Nanobody variants against a TfoX N-terminal domain-containing protein

Target sequence: MTDRDRPGNQASLALLETLAARFSEDPLVESGTMFRSPGMKVGGKIFAFLGGGDRLIVKIPRHRAEAIIAAGEAEPVTMGTRTMKEWVAYPAVPDEPQETEQRWSRAVDEAYAYVKSLGSE

Starting nanobody (VHH): QLQLQESGPGLVKPSETLSLTCTVSGGSISSFRYYWSWIRQPPGKGLEWIGHIGYSESTEYNPSLENRVTISVDTSKNQFSLKLSSVTAADTAVYYCARNNIRTRPGELPDYRGQGTLVTVSS

The target was a TfoX N-terminal domain-containing protein from Actinomycetes. Its site comprised helix residues Q10, L13, A14, L16, E17 and A20 to F23, loop residues S24 to P27, and strand residues V29, E30, S31 and P38. Numbering is sequential along each chain and follows no antibody scheme. All structures, and every verdict on whether binding improved, worsened or held, came from computation rather than measurement.

1. F32L in CDR1 and T59I in CDR2 together underperformed the starting design in silico. Neither design could be placed reliably on the target, so contacts offered no explanation, and neither replacement could be blamed alone. Both were dropped.

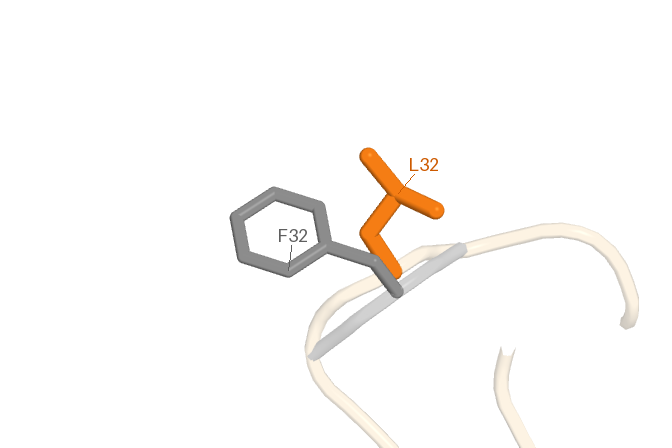
F32L with the old binder laid onto the new pose, the old side chain gray and the new one orange; target residues, blue in close-ups, are too distant to appear here. These views use one predicted model apiece and draw its polar contacts as dashes; the text goes by what most predictions agree on, which may be fewer bonds.

2. E57G in CDR2 raised predicted affinity over the start and became the best design so far. The nanobody now had a well-defined pose, with G57 just brushing target Q10, L13 and E17. With so little contact, the gain probably came from removing a negative charge near target E17, or from glycine's backbone freedom.

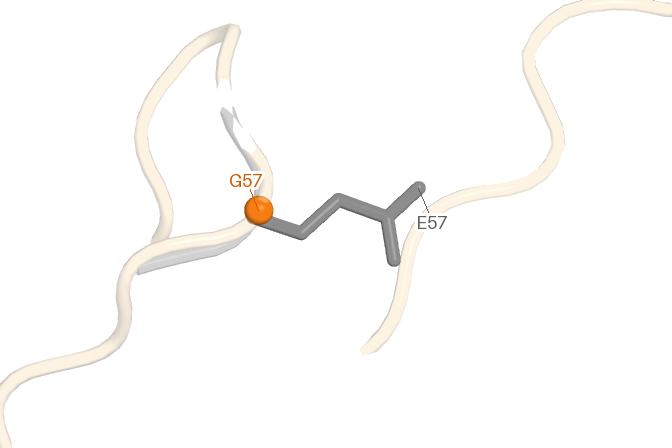
E57G, with no target residue near enough to be drawn.

3. S58D in CDR2 was strongly disfavored by the calculation and was discarded. S58 had rested against target L13 and hydrogen-bonded through its backbone to target E17, whereas the variant had no dependable pose. A carboxylate so close to that glutamate was probably repelled.

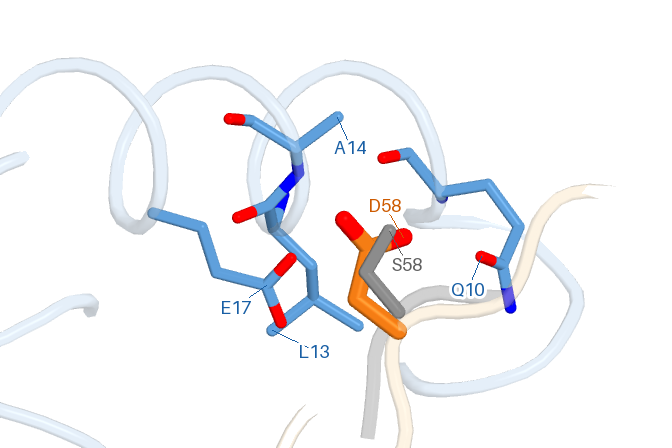
S58D laid onto the earlier design's pose, with target Q10, L13, A14 and E17.

4. R33M in CDR1 was expected to hurt badly, so arginine stayed. R33 had hydrogen-bonded to the backbone of target S24, D26 and V29 and lain against S24. The variant could not be placed with confidence, plausibly because methionine is long but cannot donate hydrogen bonds to backbone carbonyls.

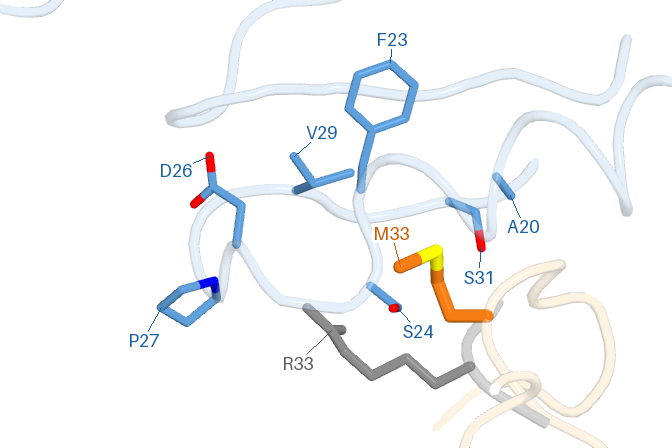
R33M, with target residues including S24, D26 and V29.

5. T59V and E60L, both in CDR2, outperformed the best design so far in silico and were carried forward with E57G. Position 59 kept its backbone hydrogen bond to target Q10, and position 60 made no lasting contact before or after. The contacts did not explain the gain, and neither replacement could be credited separately.

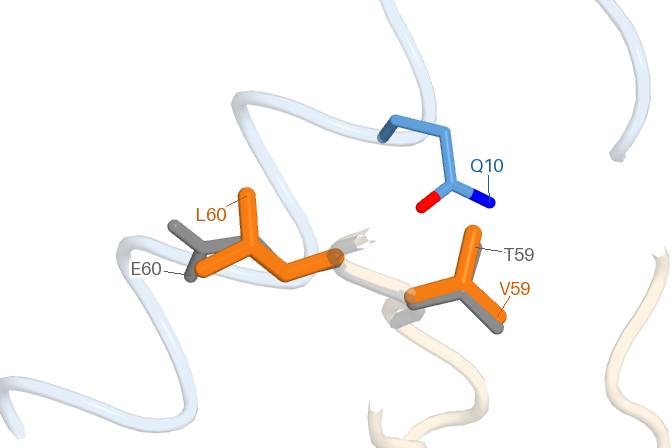
T59V and E60L, with target Q10.

6. With Y55I in CDR2, predicted affinity fell sharply, and tyrosine was retained. Y55 had lain against target L16, E17, A20 and S31 and hydrogen-bonded to the backbone of target G39. The variant lacked a reliable pose, suggesting that a short, branched side chain could not stand in for the broad ring.

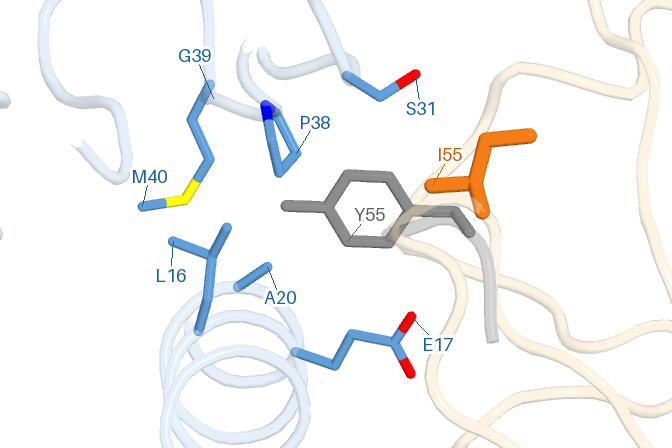
Y55I, with target residues including L16, E17, A20, S31 and G39.

7. S56L in CDR2 was predicted to be very helpful and joined the best design so far. Serine had touched target L13, E17 and P38, with side-chain hydrogen bonds to E17 and the L13 backbone. Leucine gave up those bonds, kept the packing and the backbone bond to E17, and also reached target L16. Binder G57 gained a backbone bond to E17 too. Elsewhere, binder S30 lost its backbone bond to target S31, binder R33 its packing against target S24, and binder Y55 its bond to target G39. Filling the nonpolar patch of L13, L16 and P38 apparently outweighed these losses.

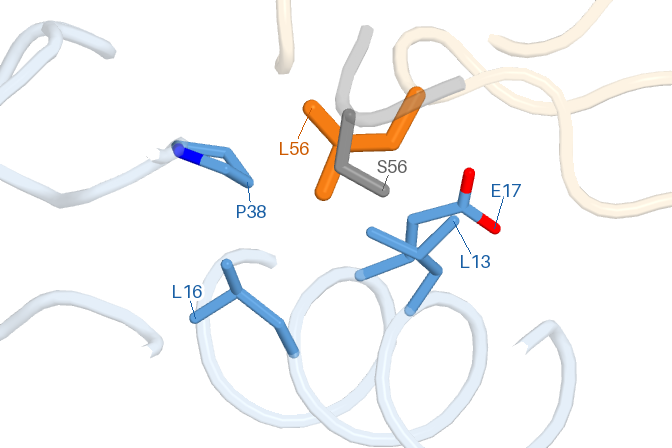
S56L, with target L13, L16, E17 and P38.

8. F32Y in CDR1 was disfavored by the calculation and was not kept. Phenylalanine had nestled against target A20, F23, S24, V29 and E30. Tyrosine lost the F23 packing but reached target S31 and M40 and hydrogen-bonded to the backbone of F23 and V29. The added contacts may not have repaid the cost of burying a hydroxyl and shifting the ring.

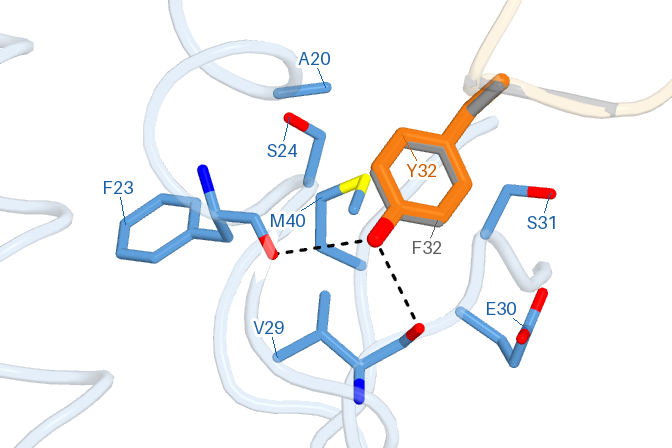
F32Y, with target residues including A20, F23, V29 and M40.

9. Y55R underperformed by a wide margin in silico and was set aside. Tyrosine had covered target E17, A20 and S31, while arginine left the pose uncertain. Although it could in principle pair with E17, a flexible, charged chain seemed a poor substitute for the ring.

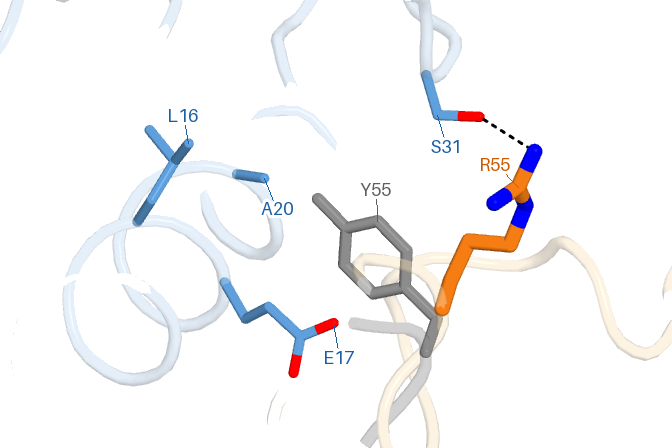
Y55R, with target L16, E17, A20 and S31.

10. R33E was predicted to be very harmful and was rejected. Glutamate touched and hydrogen-bonded to target S24, but arginine's bonds to the backbone of target S24, D26 and V29 were gone. Binder S58 gained contacts with target L13 and E17, binder I102 moved from target A21 to E17, and binder Y55 lost target A20. As with methionine, the missing hydrogen-bond donors were the likely cause.

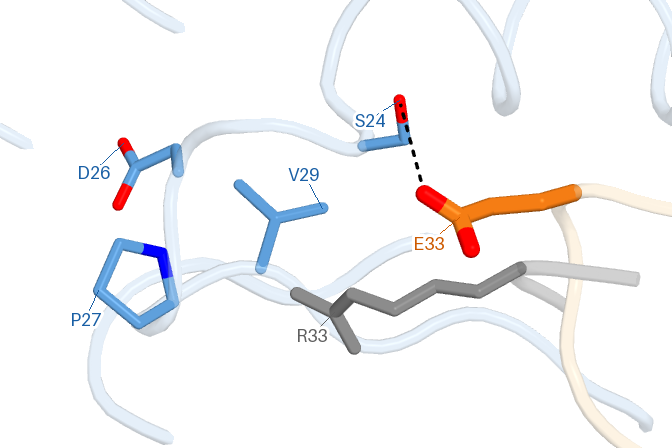
R33E, with target S24, D26, P27 and V29.

11. When R33E was combined with L56N, predicted affinity fell steeply, and neither was kept. No trustworthy pose remained. The pair removed both the arginine that held the target backbone and the leucine that covered target L13, L16 and P38. Since R33E alone had fared so poorly, the share due to asparagine was unknown.

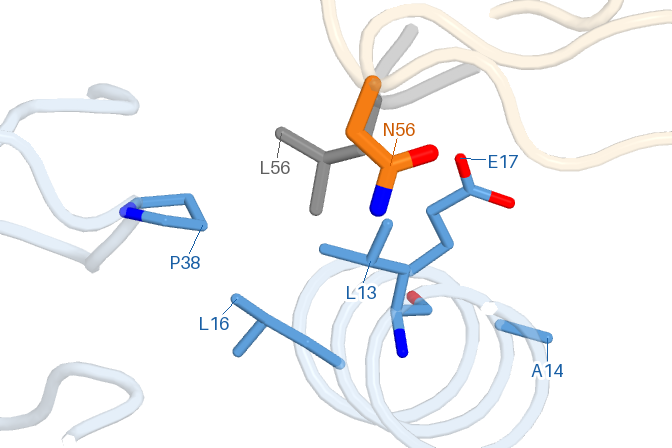
L56N laid onto the earlier design's pose, with target L13, A14, L16, E17 and P38.

12. Y55F was expected to hurt, so tyrosine stayed again. Phenylalanine kept the contacts with target E17, A20 and S31 and added M40. Binder S30, S58 and R103 also gained contacts, with target S31, L13 and S24 respectively. None of this explained the decline, though the milder penalty than with isoleucine or arginine suggested that the ring mattered most and the hydroxyl added something.

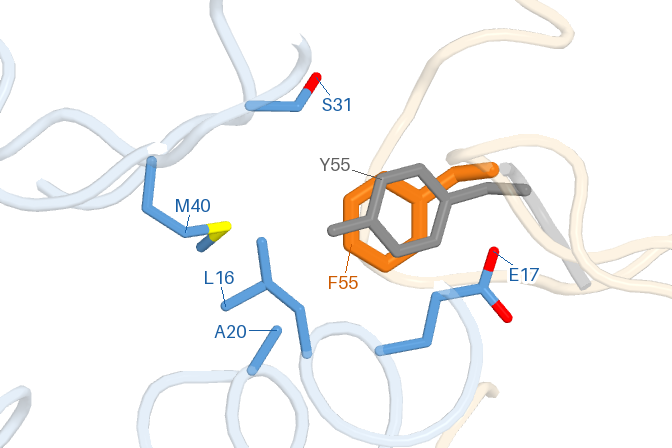
Y55F, with target L16, E17, A20, S31 and M40.

13. R103Y in CDR3 was heavily disfavored by the calculation and was dropped. Arginine had hydrogen-bonded to the backbone of target A21. Tyrosine instead touched and hydrogen-bonded to target S24, which binder R33 now also leaned on. Carbonyls near the end of a helix suit a positively charged donor, which may be why the exchange was so costly.

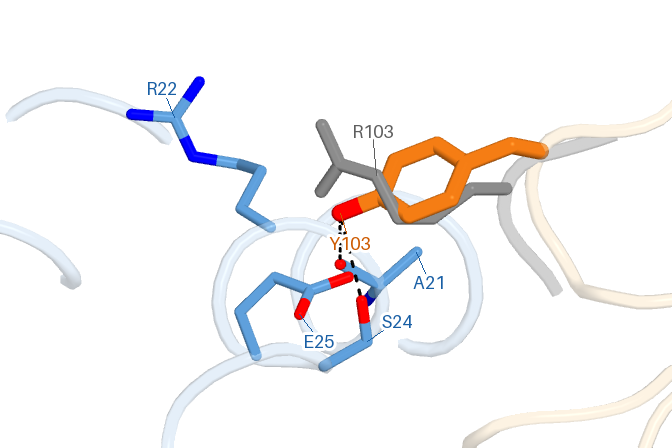
R103Y, with target A21, R22, S24 and E25.

14. G57D lowered predicted affinity, and glycine remained. Both residues made a backbone hydrogen bond to target E17, so no lost contact accounted for the result. As with the original glutamate, an acid near E17 or the loss of glycine's flexibility was a plausible cause.

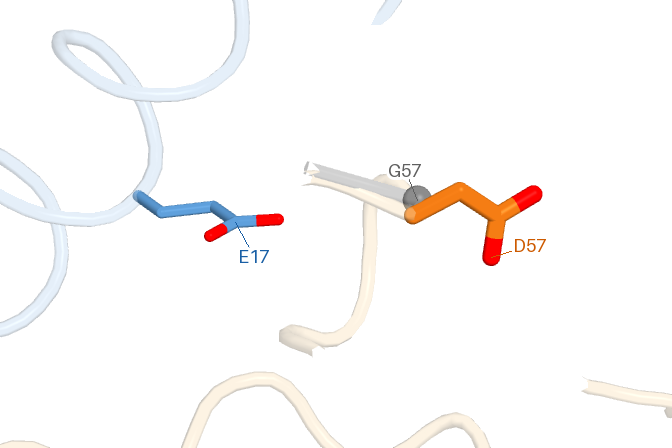
G57D, with target E17.

15. F32I underperformed in silico and was not adopted. Isoleucine kept target A20, V29 and E30 and reached M40, but lost F23 and S24, while binder S58 picked up target L13. The smaller, branched side chain probably filled this spot less well than a flat phenyl ring.

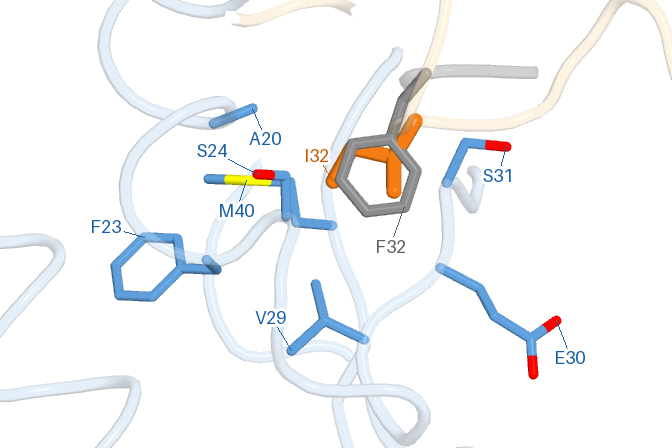
F32I, with target residues including A20, F23, S24, V29 and E30.

16. Y55G was predicted to be severely harmful and was discarded. Glycine only grazed target E17 and lost target A20 and S31. Binder S30, R33 and S58 gained contacts with target S31, S24 and L13 respectively, but these apparently could not make up for the missing ring.

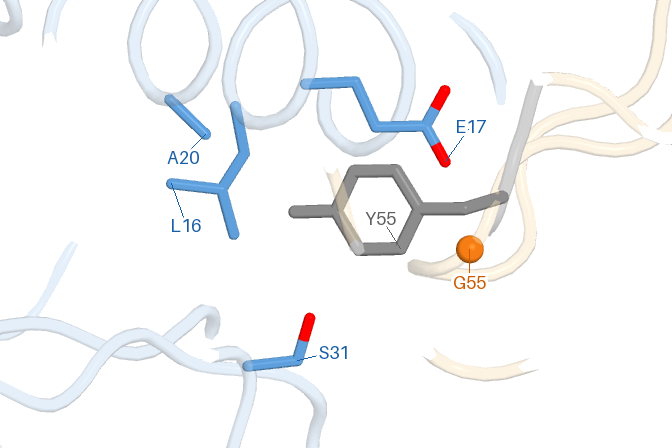
Y55G, with target L16, E17, A20 and S31.

The best design overall came from trial 7 and carried S56L, E57G, T59V and E60L. It far outperformed the start in silico, and its interface was predicted with confidence.

Final sequence: QLQLQESGPGLVKPSETLSLTCTVSGGSISSFRYYWSWIRQPPGKGLEWIGHIGYLGSVLYNPSLENRVTISVDTSKNQFSLKLSSVTAADTAVYYCARNNIRTRPGELPDYRGQGTLVTVSS

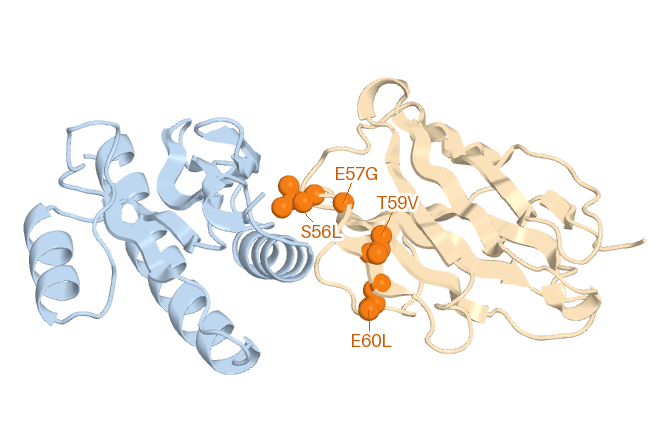
The whole final complex, with the target pale blue, the binder pale orange and the side chains that differ from the start as orange spheres.

Against this target, the predictions favored a nonpolar and aromatic center supported by arginines that bond to the target backbone. In the binder, that meant phenylalanine at 32 against target A20, F23 and V29, tyrosine at 55 over target E17, A20 and S31, and leucine at 56 on target L13, L16 and P38. Binder R33 held the backbone of target S24, D26 and V29, while binder R103 bonded to that of target A21, a residue also touched by binder I102. The backbone of binder residues 56 to 58 engaged target E17, with glycine preferred at 57 and serine at 58.

The calculations argued against acids at binder positions 33, 57 and 58, against giving up either arginine, and against losing the ring at 32 or 55. Even swapping phenylalanine and tyrosine at those two positions was disfavored, despite the new contacts it brought.